# Side-chain swaps in a minibinder against a putative thioesterase

A phenylalanine on one strand of the target offers a binder two kinds of grip: an aromatic ring to lean on and a backbone to pair with. It belongs to a putative thioesterase domain-containing protein from Gammaproteobacteria, approached here with a 93-residue minibinder. All structures and outcomes below are a model's predictions, not laboratory measurements.

Target sequence: MRQDMPALQGIGVDCLHLSQDHVRLAAPLARNQNDKQTAFAGSLTALGMLCGWALTQRTAAGVDAAAQCAIFDVQTRFRQPVRGDLMAEVRCEHPAIARLRADLQSGRKARWTLDIQVGSNDCPDAVQLRAAYAAWLPDRS

Starting binder: GITVRNYTVTLRLSDGEEVTISLTQTIDEDANEIVIDLTEEGSDFRVRLTLEFEDGDIDSFTIEEIKIFVAAAYELYTGDGNYPVEVTVEEDN

Here is the predicted structure of the unmutated complex.
């Protein structure tokens, strides 16, 4: 098996849960800590962005396996340092999922904003991340 | 005050193509806020990252962390296995 996302592979991402309405990812602190022995803000943000991306991609792929998605707005609030292994988690309510699918099925570009918690097991909301994603079906002429 | 810095990020992709990303970092020290805007000329790639720090340790968001973020964002933009294999960041003068 080949690596598909080497920058994210360098963070050491592990998928702990992936379902239609819930994604949970982890990454080791040891690969992602600064000289102060806290997690890099860049790594925390990347893990959170990936977490929301995974839910968006899974949702869109359920409509059409060729669906593509992209992130294009992220707001991150760093509330306290993260001193344990990194964790990111996103959940989405079924009506929002149904709306995204319906937009895709109509041939429109679909969009949603997800609230993602990033932190560690001891402090799971240390970083609050709100990210906007779009999904679309590529032209298949 | 507000400080604005512009960078050119060069990504070499796994298929041999080279991509140039414009990065603007806007630092508002009074608000403990960093805004990072990424754009690619000739594509619809566009990402805005707003970082708000309660107990701001802005120096923990280094150039190396920017490289990780940009590479990850571009991987998430393409989403299909064509990914950055080398990242170079240069500040514009």
């Amino acid at each position: 098996m080949r690596q598909d996302m080497p920058a994210l592979q360098g963070i050491g991402v592990d998928c702990l849960h992936l379902s239609q309405d819930h994604v949970r990812l982890a990454a080791p602190l040891a690969r992602n800590q600064n000289d102060k022995q806290t997690a890099f803000a860049g790594s925390l943000t990347a893990l959170g962005m990936l977490c929301g991306w995974a839910l968006t991609q899974r949702t869109a792929a359920g409509v059409d396996a060729a669906a593509q998605c992209a992130i294009f707005d992220v707001q991150t609030r760093f509330r306290q340092p993260v001193r344990g292994d990194l964790m990111a988690e996103v959940r989405c309510e079924h009506p929002a999922i149904a709306r995204l699918r319906a937009d895709l099925q109509s041939g429109r570009k679909a969009r949603w904003t997800l609230d993602i918690q990033v932190g560690s097991n001891d402090c799971p909301d240390a970083v609050q991340l709100r990210a906007a994603y779009a999904a679309w079906l590529p032209d298949r002429s | 005050g507000i400080t604005v810095r512009n960078y050119t990020v060069t990504l070499r992709l796994s298929d041999g193509e080279e991509v140039t990303i414009s990065l603007t970092q806007t630092i508002d020290e009074d608000a403990n806020e960093i805004v990072i805007d990424l754009t690619e000329e000739g594509s619809d790639f566009r990402v805005r990252l707003t970082l708000e720090f309660e107990d701001g340790d802005i120096d923990s968001f280094t150039i190396e962390e920017i490289k990780i973020f940009v590479a990850a964002a571009y991987e998430l933009y393409t989403g299909d296995g064509n990914y950055p294999v080398e990242v170079t960041v240069e500040e514009d003068n």

At the start, the binder's fourth strand pairs with the target's backbone at Val74, Thr76 and Phe78, while binder Leu51 and Phe53 rest against that phenylalanine. The binder's first helix covers a neighboring surface that includes target Leu8, Phe40, Thr45, Met49 and Trp53.

Each candidate carries one swap in the binder and is compared with the reference, the best design up to that point.

## 1. p.Tyr77Leu

With p.Tyr77Leu, the modelled interaction stays about the same. Tyrosine at this helix position touches target Ala70, and so does leucine, which suggests that the contact needs neither a ring nor a hydroxyl group. The starting design remains the reference.

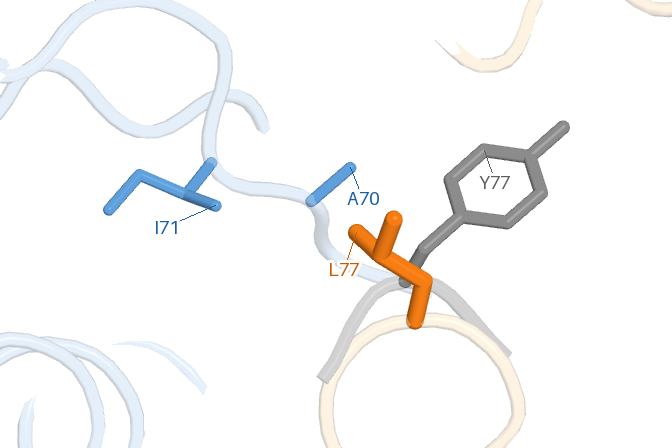
The p.Tyr77Leu swap, with the old side chain in gray, the new one in orange, and target Ala70 and Ile71 in blue. The close-ups each come from a single predicted structure, whose polar contacts are dashed; the discussion ignores those that don't recur across predictions.

## 2. p.Ser60Asp

The calculation is indifferent to p.Ser60Asp. Neither serine nor the negatively charged aspartate makes a lasting contact with the target from this loop. Elsewhere, binder Val47 meets target Phe72 and binder Glu65 meets target Gly42, without evident benefit. Serine stays.

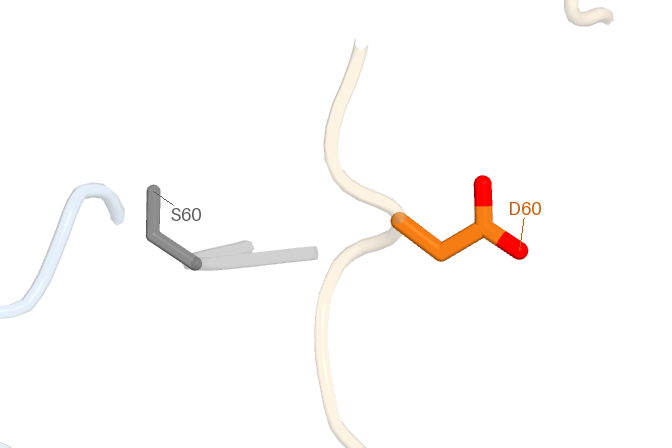
The p.Ser60Asp swap, with the old binder superimposed on the new pose and no target residue near enough to draw.

## 3. p.Glu52Ile

The candidate carrying p.Glu52Ile is far more likely to bind, by the model. On the pairing strand, glutamate lies against target Arg77 and forms a salt bridge with it. Isoleucine gives up the salt bridge but touches both Gln75 and Arg77 of the target, and the backbone hydrogen bonds to target Thr76 and Phe78 persist. Farther off, binder Glu65 gains packing with target Ala41, while binder Phe69 and Tyr83 lose touch with target Thr45 and Asp4, respectively.

Isoleucine branches at its beta carbon, a shape well suited to strands, and it can cover the nonpolar stems of glutamine and arginine. These properties plausibly outweigh the lost charge pair. This candidate becomes the reference.

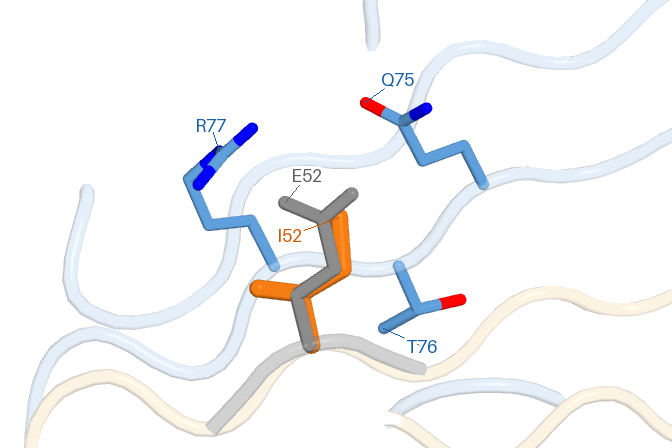
The p.Glu52Ile swap beside target Gln75, Thr76 and Arg77.

## 4. p.Arg48His

The modelled interaction gets weaker with p.Arg48His. Both residues join the pairing strand to target Phe72 and Val74 through backbone hydrogen bonds, so the local contacts do not explain the decline. Binder Glu65 loses its packing with target Ala41 and binder Tyr83 regains target Asp4, but neither shift is clearly the cause. Arginine is retained.

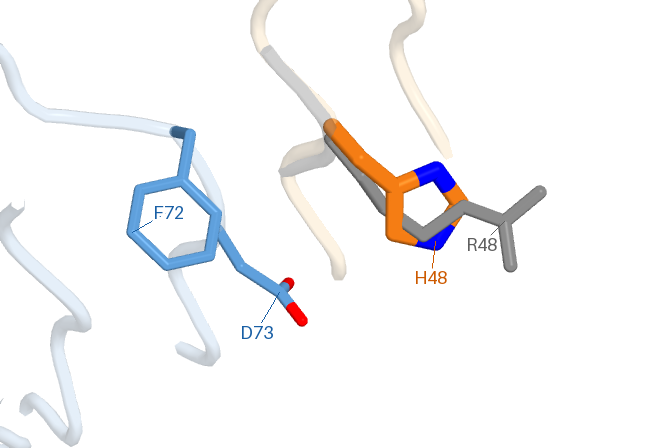
The p.Arg48His swap with target Phe72 and Asp73.

## 5. p.Glu54Met

The swap p.Glu54Met is disfavored by the calculation. In the loop just past the pairing strand, glutamate lies against target Arg77 and Arg79 and forms salt bridges with both. Methionine keeps the backbone hydrogen bond to target Phe78 and still touches Arg79, but it has no charge to offer either arginine.

Losing that attraction may be costly in this reference, although other contacts also move. For example, binder Ile52 leaves target Gln75 and binder Arg48 loses its backbone bond to target Phe72, while binder Phe69 regains target Thr45. The swap is not kept.

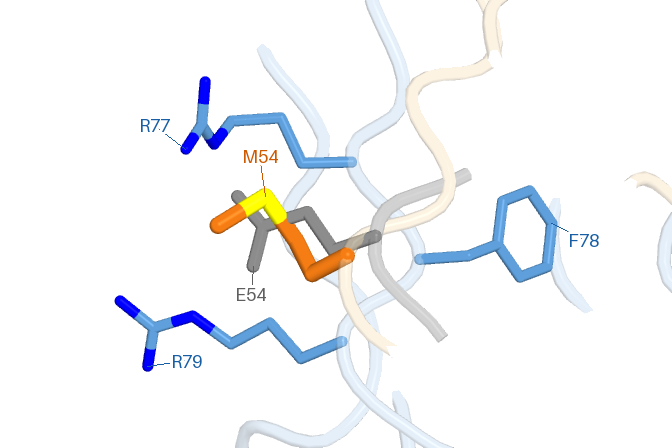
The p.Glu54Met swap near target Arg77, Phe78 and Arg79.

## 6. p.Phe69Leu

With p.Phe69Leu, the modelled interaction gets much stronger. Phenylalanine reaches from the binder's helix to target Met49, whereas leucine settles against target Gly42 and Thr45.

Glycine has no side chain, so a neighbor can come close to the target helix there. A smaller, branched hydrophobic group may fit this surface better than a broad, rigid ring. The candidate becomes the reference, now carrying Ile52 and Leu69.

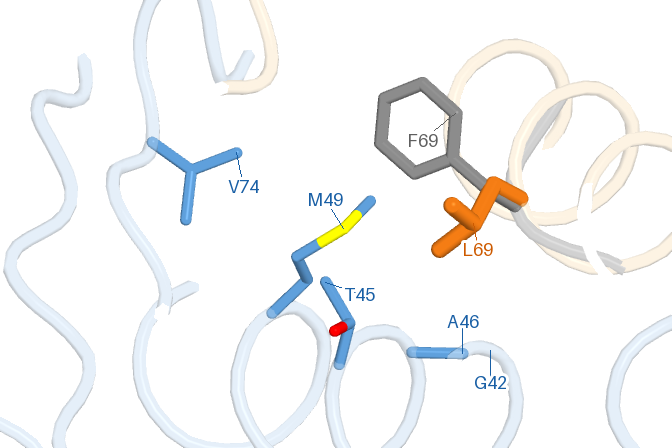
The p.Phe69Leu swap among target Gly42, Thr45, Ala46, Met49 and Val74.

## 7. p.Gly56Pro

By the model, p.Gly56Pro leaves binding about as likely as before. The loop glycine has no persistent partner, while proline touches target Pro81. Binder Asp55 also gains contact with Pro81 and a backbone hydrogen bond to target Gln80, as binder Phe61 parts from target Ala41. A longer contact surface brings no clear advantage here, and glycine stays.

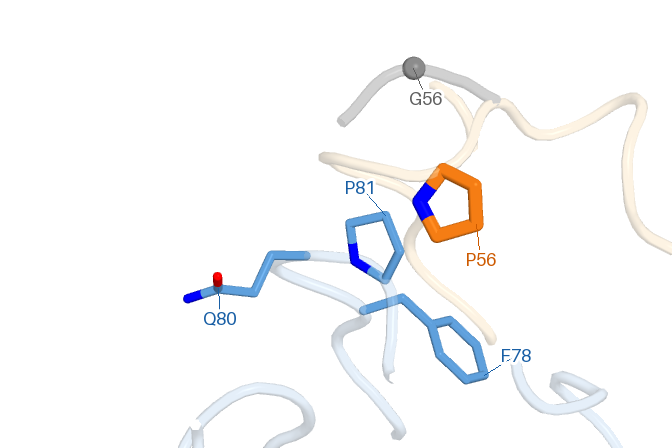
The p.Gly56Pro swap with target Phe78, Gln80 and Pro81, the old binder overlaid on the new pose.

## 8. p.Asn32Gly

The calculation neither favors nor disfavors p.Asn32Gly. This position on the binder's third strand has no regular contact with the target in either form. Binder Phe53 replaces binder Phe61 against target Ala41, and binder Glu54 adds packing with target Phe78. The reference is unchanged.

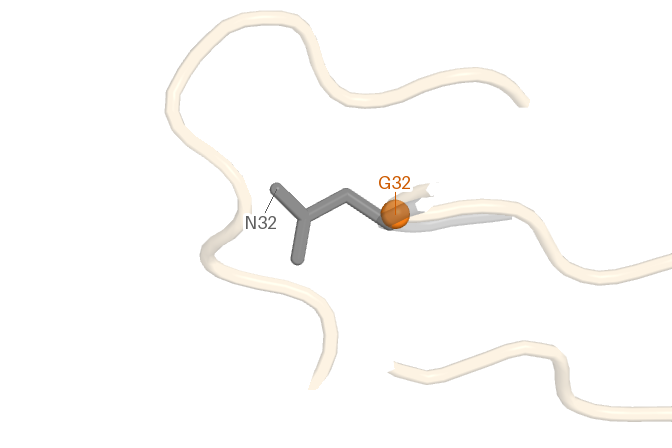
The p.Asn32Gly swap, with no target residue close enough to show.

## 9. p.Glu54Met

Applied to the reference containing Leu69, p.Glu54Met makes little difference to the modelled interaction. The salt bridges to target Arg77 and Arg79 disappear again. Methionine retains the backbone bond to target Phe78 and this time lies against Phe78 as well as Arg79.

Unlike in candidate 5, no contacts are lost elsewhere. The value of the charge therefore seems to depend on the rest of the interface, and the added packing or a better-seated helix may compensate here. Glutamate is kept.

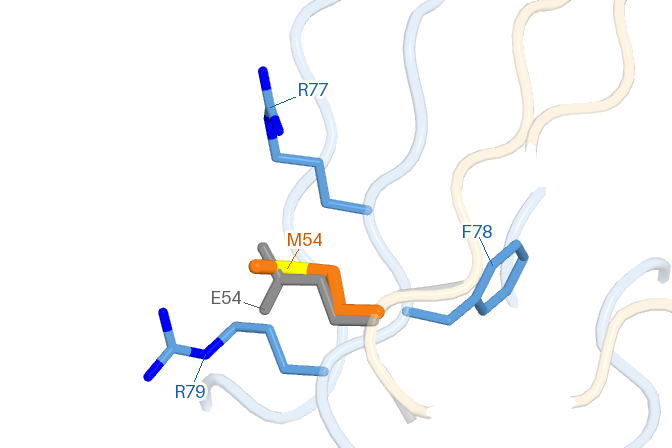
The p.Glu54Met swap alongside target Arg77, Phe78 and Arg79.

## 10. p.Phe53Trp

The p.Phe53Trp candidate is about as likely to bind as the reference, by the model. From the end of the pairing strand, either aromatic side chain rests on target Phe78. Tryptophan's larger ring system finds no additional partner, and phenylalanine remains.

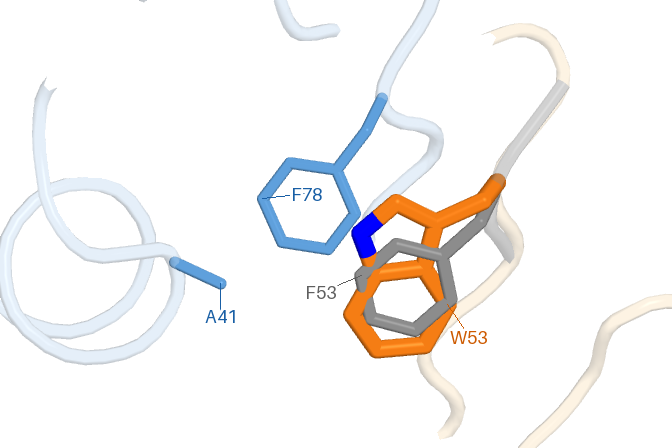
The p.Phe53Trp swap with target Ala41 and Phe78.

## 11. p.Glu75Lys

Reversing a charge with p.Glu75Lys leaves the modelled interaction essentially level. The helix glutamate touches target Leu8 and hydrogen-bonds to its backbone, whereas lysine keeps only the packing. Neither that bond nor the sign of the charge appears decisive. The swap is not carried forward.

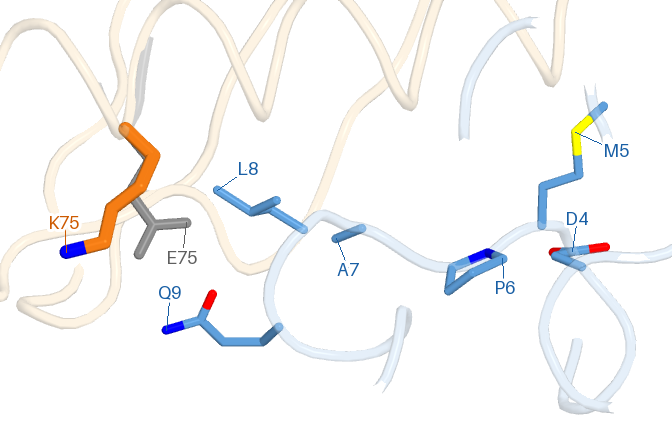
The p.Glu75Lys swap beside the target segment from Asp4 to Gln9, including Leu8.

## 12. p.Arg46Val

The calculation shows no real preference for p.Arg46Val. Early in the fourth strand, both arginine and valine only graze target Ile71 and Phe72, and elsewhere binder Phe61 loses target Ala41. Valine is beta-branched like isoleucine, but it probably has too little to cover here. Arginine stays.

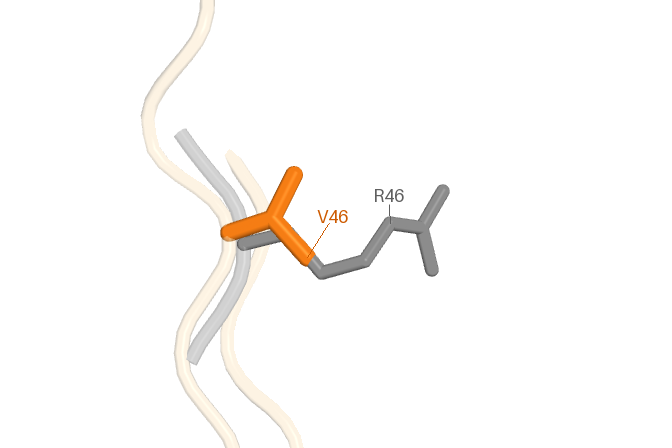
The p.Arg46Val swap, with no target residue within drawing distance.

## 13. p.Glu65Asp

The swap p.Glu65Asp is favored by the calculation. Glutamate, early in the binder's helix, touches target Phe40 and Ala41 and hydrogen-bonds to the backbone of Ala41 and Gly42. Aspartate preserves those bonds and moves its packing to target Gly42. Binder Phe61 loses target Ala41, and binder Glu75 loses its hydrogen bond to target Leu8.

Aspartate carries the same charge on a chain one carbon shorter. It may therefore hold the same backbone groups more snugly, with less flexibility to give up. This candidate becomes the reference, adding Asp65 to Ile52 and Leu69.

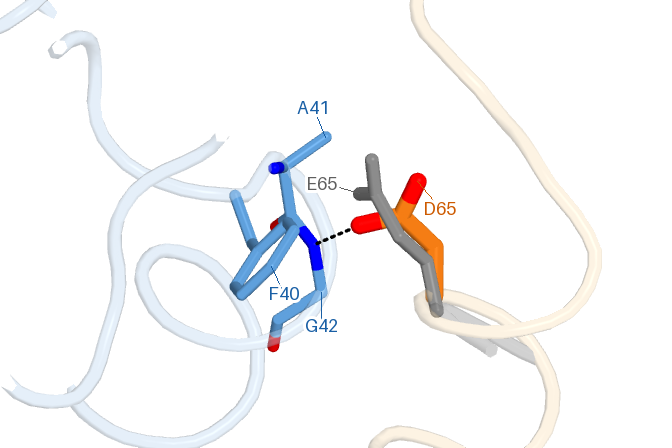
The p.Glu65Asp swap next to target Phe40, Ala41 and Gly42.

## 14. p.Glu64Ala

The modelled interaction holds roughly steady with p.Glu64Ala. This helix glutamate only brushes target Met5, and alanine has no consistent contact, so there is apparently little to lose. Binder Glu75 shifts from target Leu8 to target Met5 and Ala7. The reference stands.

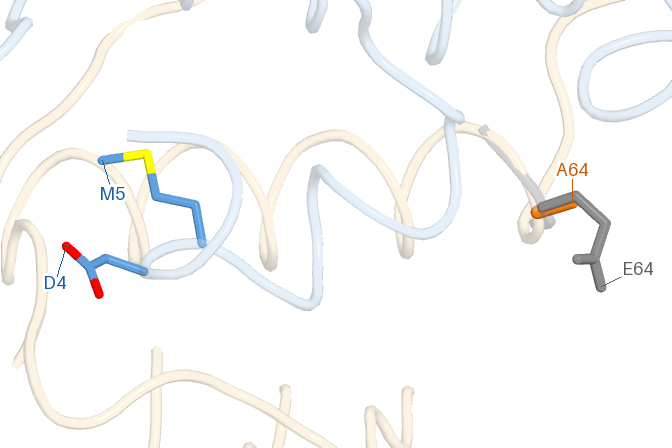
The p.Glu64Ala swap with target Asp4 and Met5.

## 15. p.Phe53Trp

In the reference containing Asp65, p.Phe53Trp is again neutral in the calculation. Tryptophan meets target Phe78 as phenylalanine does. Binder Asp65 loses its hydrogen bond to target Ala41 and binder Ile68 leaves target Phe40 and Gly42, while binder Glu75 gains contacts with target Met5, Pro6 and Ala7. These changes may offset one another, and phenylalanine is retained.

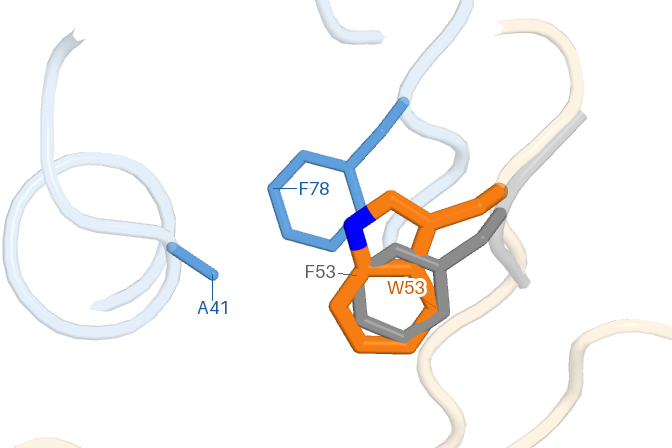
The p.Phe53Trp swap near target Ala41 and Phe78.

## 16. p.Glu64Gln

By the model, p.Glu64Gln makes binding about equally likely. Where glutamate skims target Met5, the uncharged glutamine lies against target Phe40, and binder Asp55 also gains packing with target Phe78. Together with the alanine result, this suggests a tolerant helix position. The swap is not adopted.

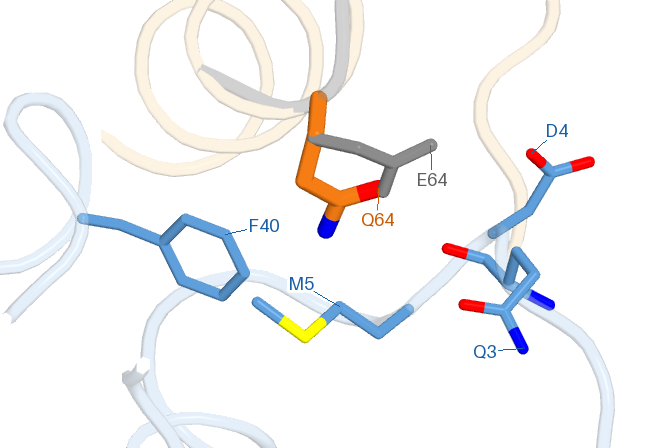
The p.Glu64Gln swap with target Gln3, Asp4, Met5 and Phe40.

## The resulting design

The best design overall is candidate 13, which combines p.Glu52Ile, p.Phe69Leu and p.Glu65Asp. By the model, it is far more likely to bind than the start, and its interface is predicted with confidence.

Final binder: GITVRNYTVTLRLSDGEEVTISLTQTIDEDANEIVIDLTEEGSDFRVRLTLIFEDGDIDSFTIEDIKILVAAAYELYTGDGNYPVEVTVEEDN

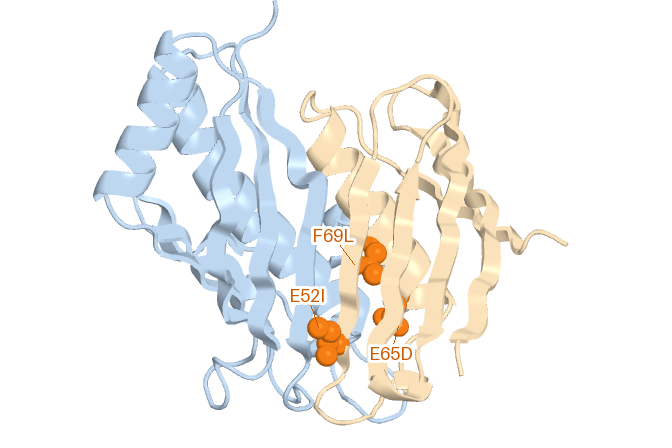
The whole final complex, with the target in pale blue, the binder in pale orange and the side chains that differ from the start as orange spheres.

## What this target wants from a binder

The predictions favor a binder strand whose backbone pairs with target Phe72, Val74, Thr76 and Phe78. On that strand, they prefer isoleucine to glutamate at position 52, across from target Gln75 and Arg77. Binder Leu51 and an aromatic residue at 53 cover target Phe78, with no gain from enlarging the ring.

On the binder's helix, they favor compact side chains: leucine at 69 against target Gly42 and Thr45, and aspartate at 65 for the backbone of target Ala41 and Gly42. Binder Ile68, Ala72 and Leu76 complete the nonpolar face, with Leu76 touching target Leu8, Met49, Leu50 and Trp53, although no candidate varies these positions.

The predictions argue against histidine in place of binder Arg48, and against returning to the bulkier Phe69 or longer Glu65. Glutamate is the safer choice at binder position 54, beside target Arg77 and Arg79, because methionine is disfavored in one setting and only neutral in another. Swaps at binder positions 32, 46, 56, 60, 64, 75 and 77 make little predicted difference, even when they add contacts.